Reading a nanobody interface on a histidine triad protein

A histidine on a beta strand, with leucine and phenylalanine side chains nearby, marks the site considered here. The target is a histidine triad protein from Mycoplasmatota, and the binder is a 119-residue nanobody.

Target sequence: MDCIFCKIINNEIPSYKIYENDNVFAFLDIQPASEGHCIVIPKKHFKNFSECDDNYLKEVAIAKKQIVQILKDKLNPQGFNYLSNQEAIAGQSVFHYHEHIIPKYKENEGFILSANKVETKDVKSVYESLK

Starting nanobody: QVQLVESGGGMVQPGGSLRLSCAASGFTISDYYMSWVRRAPGKGPEWVSYIVPIEGTTLYADSVKGRFTISRDNAKNTLYLQMNSLKPEDTALYYCARIAISVLHKSYWGQGTQVTVSS

The predicted pose of the binder on its target:
């Protein structure tokens, strides 16, 4: 499989590594939305969140907490956004499961949440269809 | 805005050389992971080479190591692939690609340039 993130994990492509353990690798995004924006990945290849083994999901989540503490201590952000895109339609460009940690310093800077609200079915109806 | 235009393909005999160019506009080529990808007749896409922002590190598929060289000219915002000692199995449509690894960007592809190696 030709995967840029697998190549980064294997030191075939250089990165600004900020965290690594047996199961998880994290590095700075080279086109960051904000200072300290980083990418957290399992060291085994899974296409996306849904396909990632539970054990690796747990390890990624734990690593994110540790990385967030480093970012708090060193960069003093005011908040964080966490993002993982699944499938190209949702913005996934590298098909190796990854989590973004995006520090927030000021409102209306860096990563900004926005939605084009669409008409949806009644919420109760949707709830009933999920049973 | 973002455009990638490949050129330099053609027909060559085995053992010959070609230099492919990819003129980039709408972004600074040295800030991104750039790649050459090829598609041989009846086959899926195959990555050929990367050049990366950090240190300008280059990486090659085993099938082309020692024969192909990826490079860039930052002043001309252009990516190159020097192909030497060409073989019939190098016959393919060659694409220049900007590979997105960030949520803020998407991957872009050129139209491709045909390379045909035959006697």
């Amino acid at each position: 499989m030709d995967c840029i993130f697998c190549k980064i994990i294997n030191n075939e492509i250089p990165s600004y590594k900020i965290y690594e353990n047996d199961n998880v690798f994290a590095f700075l995004d080279i086109q960051p939305a904000s200072e300290g924006h980083c990418i957290v990945i399992p060291k085994k290849h899974f296409k996306n969140f849904s396909e990632c083994d539970d054990n690796y999901l747990k390890e990624v989540a734990i690593a994110k907490k540790q990385i967030v503490q480093i970012l708090k201590d060193k960069l003093n952000p005011q908040g964080f956004n966490y993002l993982s895109n699944q499938e190209a339609i949702a913005g996934q460009s590298v098909f190796h499961y990854h989590e973004h940690i995006i520090p927030k310093y000021k409102e209306n800077e860096g990563f900004i949440l926005s939605a084009n609200k669409v008409e949806t079915k009644d919420v109760k109806s949707v709830y009933e269809s999920l049973k | 805005q973002v455009q990638l235009v490949e050129s330099g393909g053609g027909m060559v005999q085995p053992g010959g050389s070609l230099r492919l160019s990819c003129a980039a506009s709408g972004f600074t080529i040295s800030d991104y992971y750039m790649s050459w990808v090829r598609r041989a007749p009846g086959k899926g896409p195959e990555w050929v080479s990367y050049i990366v922002p950090i240190e300008g590190t280059t990486l090659y598929a085993d099938s082309v190591k020692g024969r192909f060289t990826i490079s860039r000219d930052n002043a001309k915002n252009t990516l190159y692939l020097q192909m030497n000692s060409l073989k019939p199995e190098d016959t393919a449509l060659y694409y220049c690609a900007r590979i997105a690894i960030s949520v803020l960007h998407k991957s872009y592809w050129g139209q491709g340039t045909q390379v045909t190696v035959s006697s």

Every structure and binding effect here is computed rather than measured. Numbering is sequential along each chain and follows no antibody scheme. Each variant is made from the template, meaning the best design so far.

Q: The binder's Ala100, in CDR3, only grazes target Ser93 and Val94. Would A100S be a step backward?

A: No, the prediction is more like standing still. Serine brushes the same residues, and its hydroxyl seems to add little. The template keeps alanine.

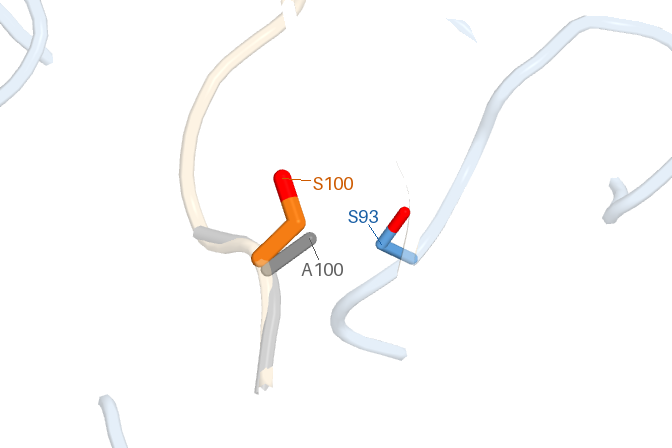
A100S beside target Ser93, with the old side chain gray, the new one orange and the target's residues blue. Throughout, dashed lines are the polar contacts of just the one model drawn; the text counts only contacts that most of the models share.

Q: Tyr50 in CDR2 hydrogen-bonds to target Asp2 and rests against Ile4. I need a binder at least as good as the template. Does Y50L clear that bar?

A: Yes, it is predicted to surpass it, and becomes the template. Leucine merely skims target Ile13. The binder's framework Trp47 loses its hydrogen bond to Asp2 and its contact with Lys7, while binder Ile101 leaves Ile4. These losses do not explain the gain.

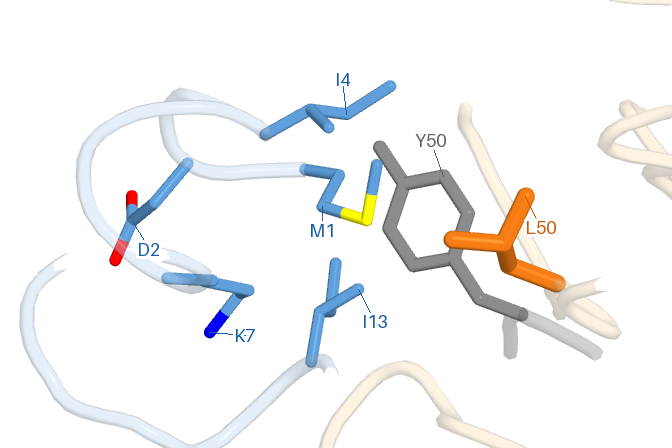
Y50L among target Met1, Asp2, Ile4, Lys7 and Ile13.

Q: Ser102 in CDR3 hydrogen-bonds to target Asp29. Would the S102G variant be expected to bind less well than the template?

A: Yes, much weaker binding is predicted, and the variant cannot be placed reliably. Glycine removes a hydroxyl suited to the carboxylate and may also loosen the loop. Serine stays.

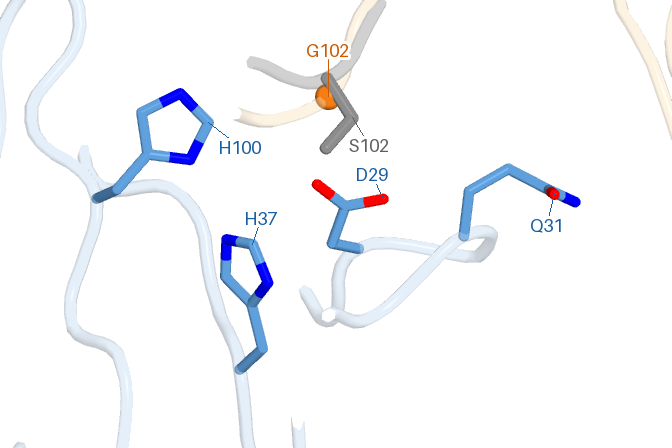
S102G with target Asp29, Gln31, His37 and His100.

Q: In CDR3, Val103 lies against target Leu83 and His100, and the binder's His105 against Gln31. What does V103I/H105S do to binding?

A: It enhances predicted binding, and both swaps carry forward. Ile103 keeps valine's partners and also reaches target His37 and Phe111, while Ser105 makes no lasting contact. Binder Ile101 trades target Phe5 for Ile30. Better filling of a largely nonpolar pocket is plausible, though neither swap is tested alone.

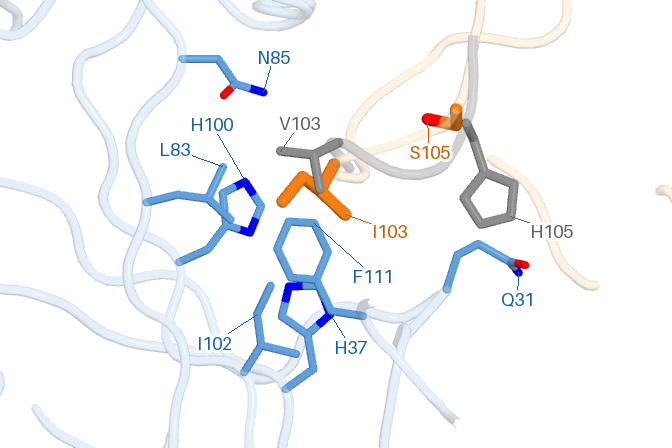
V103I/H105S with target Gln31, His37, Leu83, His100 and Phe111.

Q: Ile101 in CDR3 touches target Ile4, Ile30 and Val94. What is the expected outcome of I101L relative to the template?

A: Predicted binding is impaired, so isoleucine stays. Leucine retains Ile4 and Val94 but meets Phe5 in place of Ile30. The two side chains are alike in size and greasiness, so the position of the branch probably matters.

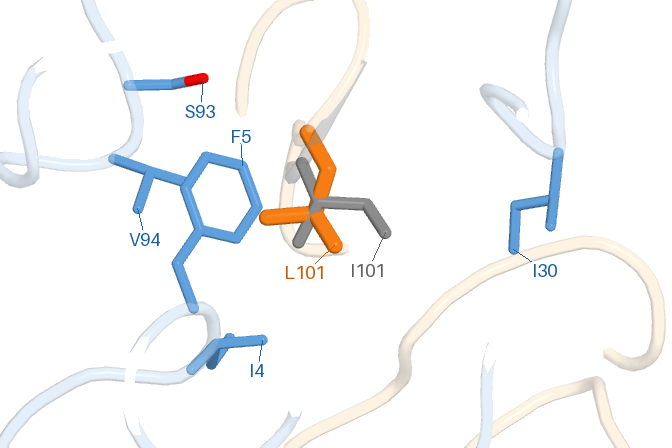
I101L among target Ile4, Phe5, Ile30 and Val94.

Q: The binder's Ile103 nestles among target His37, Leu83, His100 and Phe111. Say we introduce I103P. Gain, loss, or no real change?

A: A large predicted loss, and the template stands. Proline no longer reaches Phe111, although binder Ile101 regains target Phe5. Proline's short ring may underfill the pocket and constrain the loop's backbone.

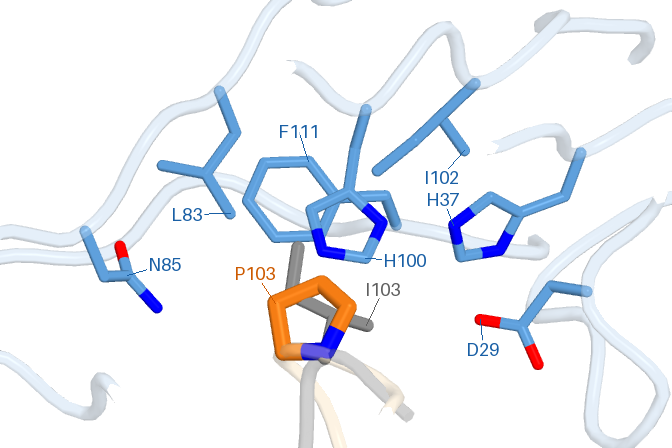
I103P with target Asp29, His37, Leu83, His100 and Phe111.

Q: Tyr32 in CDR1 leans on target Gln31 and hydrogen-bonds to it. Would Y32Q set the binder back?

A: No, modelled binding stays about where it is. Glutamine keeps a hydrogen bond without the packing, suggesting that the aromatic ring is dispensable. The template retains tyrosine.

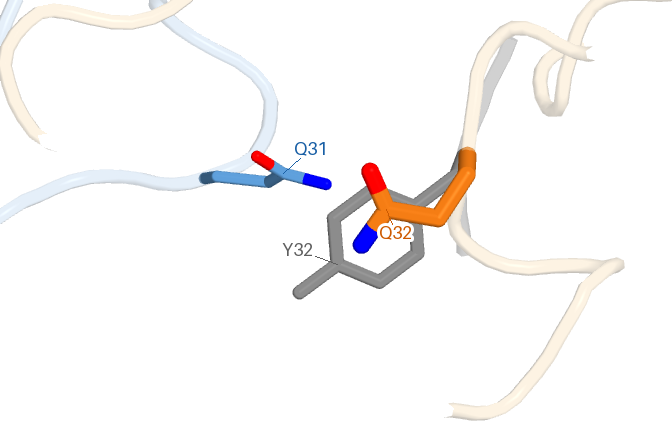
Y32Q beside target Gln31.

Q: Binder Leu50 now contacts target Met1, and binder Ile103 contacts His37, Leu83, His100 and Phe111. Is L50Y/I103V at least as good as the template?

A: No, it is predicted to fall far short and is dropped. Tyr50 returns to target Ile4, and binder Trp47 leaves Met1 to recover Asp2 and Lys7. Val103 loses His37 and Phe111. An emptier pocket may contribute, but the effects of the two reversions cannot be separated.

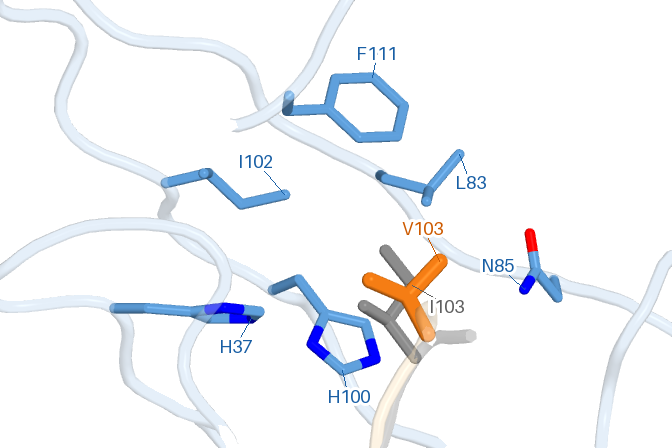
I103V with target His37, Leu83, His100 and Phe111.

Q: Binder Tyr32 bonds to and rests on target Gln31, while Leu59 in CDR2 touches target Lys7 and Ile13. Is Y32L/L59Y expected to bind less well?

A: Yes, far weaker binding is predicted, and neither swap is kept. No dependable bound arrangement emerges. Leucine's side chain cannot hydrogen-bond to Gln31, and tyrosine might crowd its neighbors, so either swap or both could be responsible.

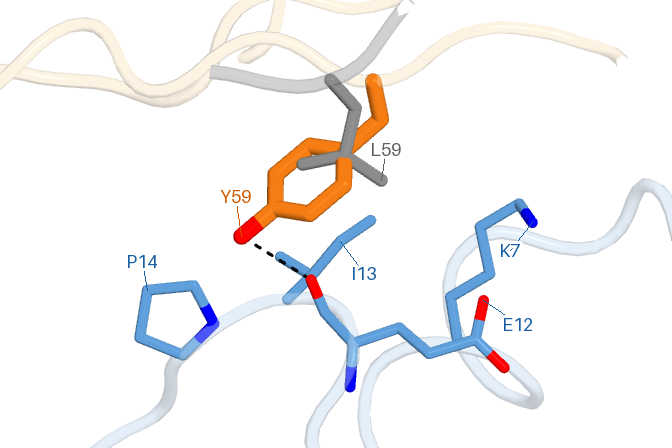
L59Y with target Lys7, Glu12, Ile13 and Pro14.

Q: Binder Tyr32 still has its hydrogen bond and packing with target Gln31. What does Y32N do to binding?

A: It leaves predicted binding essentially unchanged, and tyrosine stays. Asparagine, like glutamine, preserves a hydrogen bond to Gln31, so a polar partner appears sufficient here.

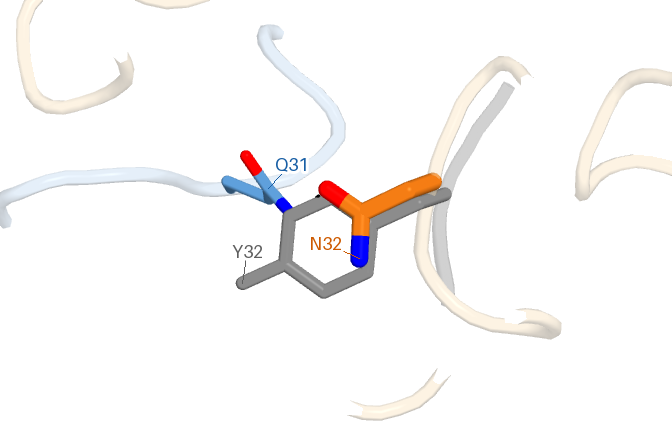
Y32N beside target Gln31.

Q: Binder Ala100 makes only glancing contact with target Ser93 and Val94. What outcome is expected for A100H?

A: Binding is expected to be impaired, so the swap is set aside. The new histidine forms a backbone hydrogen bond with Ser93, and binder Ile103 gains target Ile102. However, binder Tyr33 loses Ile13 and binder Ile101 loses Ile30. Accommodating the bulky ring may disturb packing elsewhere.

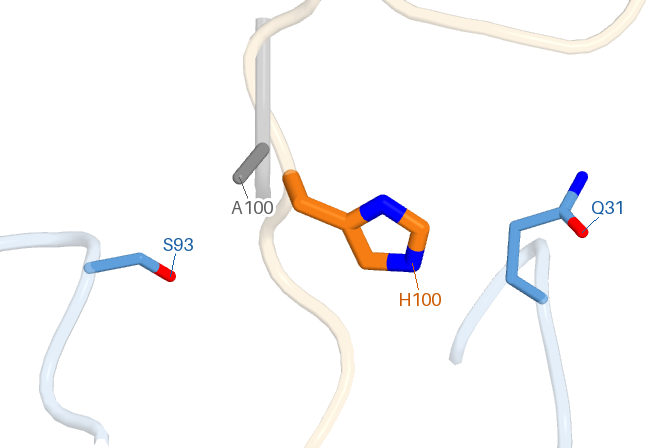
A100H with target Gln31 and Ser93.

Q: In CDR2, Pro53 meets target Ile30, and the binder's Ile54 lies along Pro14, Ser15 and Tyr16. Say we make P53T/I54L. Gain, loss, or no real change?

A: A large computed loss, leaving the template as it is. The variant's position is too uncertain to read contacts from. A polar threonine beside Ile30 or altered branching at 54 could hurt, but neither is isolated.

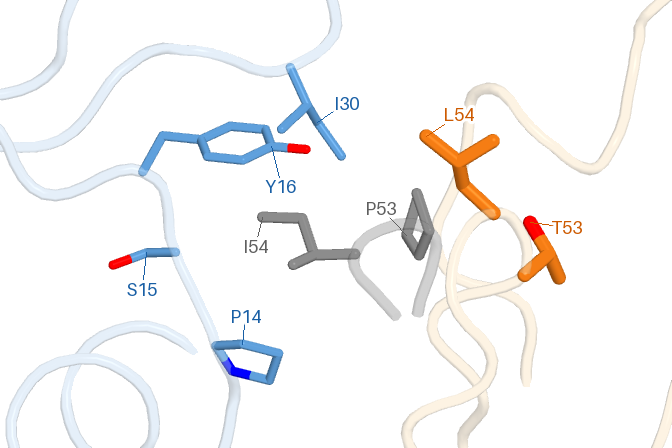
P53T/I54L laid onto the template's pose, with target Pro14, Ser15, Tyr16 and Ile30.

Q: The template still has Ile103 against target His37, Leu83, His100 and Phe111. Would I103R be a step backward?

A: Yes, predicted binding worsens, and the swap is not kept. Arginine retains Leu83 and His100 but loses His37 and Phe111. Its long, charged side chain probably suits this pocket poorly.

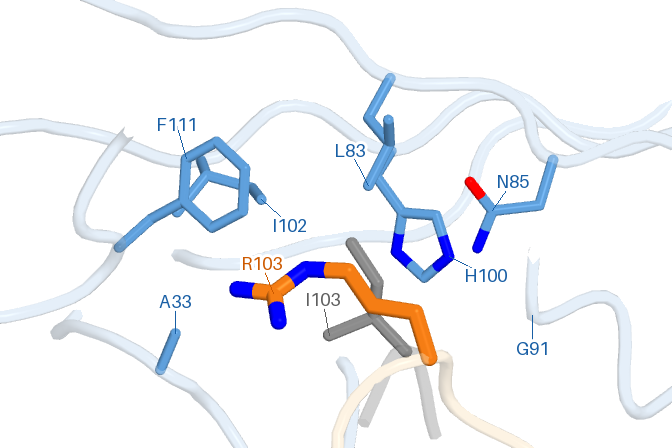
I103R with target Leu83, Asn85, His100 and Phe111.

Q: Binder Pro53 touches target Ile30, binder Ala100 grazes Ser93 and Val94, and binder Ile103 sits among His37, Leu83, His100 and Phe111. Does P53V/A100S/I103L at least match the template?

A: Yes, it is predicted to surpass it, and all three swaps join the template. Val53 keeps Ile30, and Ser100 hydrogen-bonds to Ser93. Leu103 retains the pocket contacts and adds a backbone hydrogen bond to target Asp29. The new bonds may help anchor CDR3. A100S alone makes little difference in the starting design, however, and no single swap can take the credit.

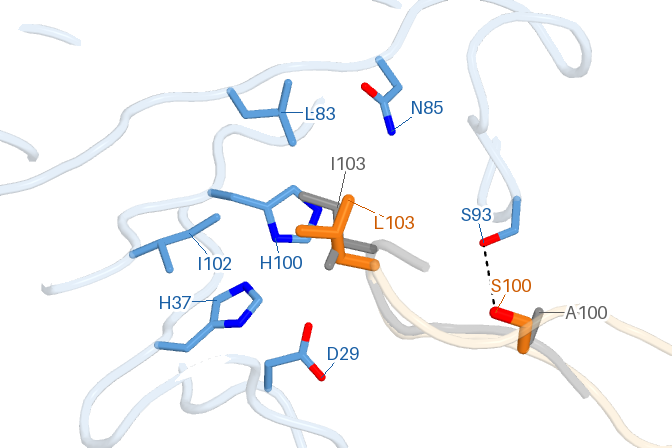
A100S/I103L with target Asp29, His37, Leu83, Ser93 and His100.

Q: Binder Val53 touches target Ile30, and binder Ile54 covers Pro14, Ser15 and Tyr16. Binder Leu103 fills the pocket and bonds through its backbone to Asp29. Would V53P/I54F/L103V be expected to bind less well than the template?

A: Yes, it is predicted to bind far less well, with no trustworthy placement, and the template stands. Valine may underfill the pocket and phenylalanine may be too bulky at 54, but the cause is unresolved.

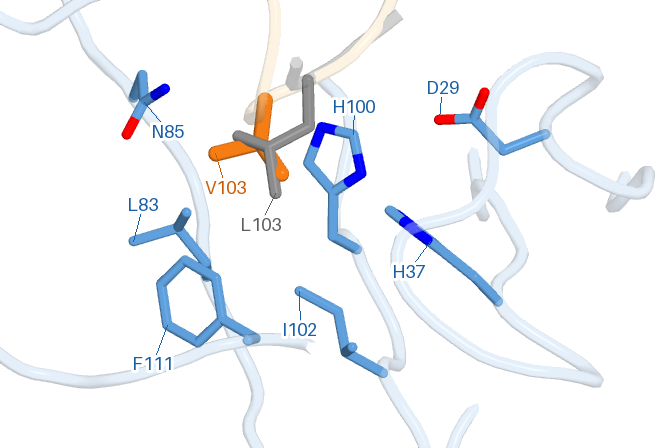
L103V with target Asp29, His37, Leu83, His100 and Phe111.

The best design overall carries Y50L/P53V/A100S/V103L/H105S. It is predicted to bind far better than the start, and its interface is modelled with confidence.

Final nanobody: QVQLVESGGGMVQPGGSLRLSCAASGFTISDYYMSWVRRAPGKGPEWVSLIVVIEGTTLYADSVKGRFTISRDNAKNTLYLQMNSLKPEDTALYYCARISISLLSKSYWGQGTQVTVSS

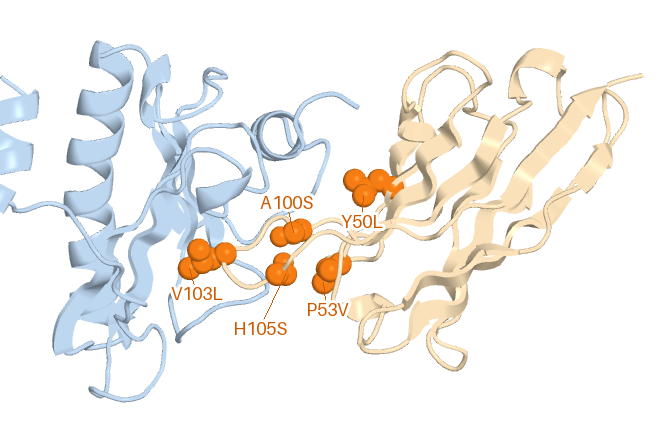
The final complex, with the target pale blue, the binder pale orange and side chains that differ from the start as orange spheres.

The predictions favor a binder whose CDR3 places leucine or isoleucine at 103, against target His37, Leu83, His100 and Phe111. They also favor serine at 102 to bond with target Asp29, isoleucine at 101 against target Ile4, Ile30 and Val94, and a small residue at 100.

Around that core, binder Tyr33, Val52, Val53, Ile54 and Leu59 cover a largely nonpolar target surface that includes Ile13, Pro14 and Ile30. Leucine is favored over tyrosine at binder position 50, for reasons the contacts leave unclear, and position 32 accepts tyrosine, glutamine or asparagine as a partner for target Gln31. The predictions argue against proline or arginine at 103, glycine at 102, leucine at 101 and histidine at 100. Swaps at 54 and 59, and a return to valine at 103, also warrant caution, though they are tested only alongside other changes.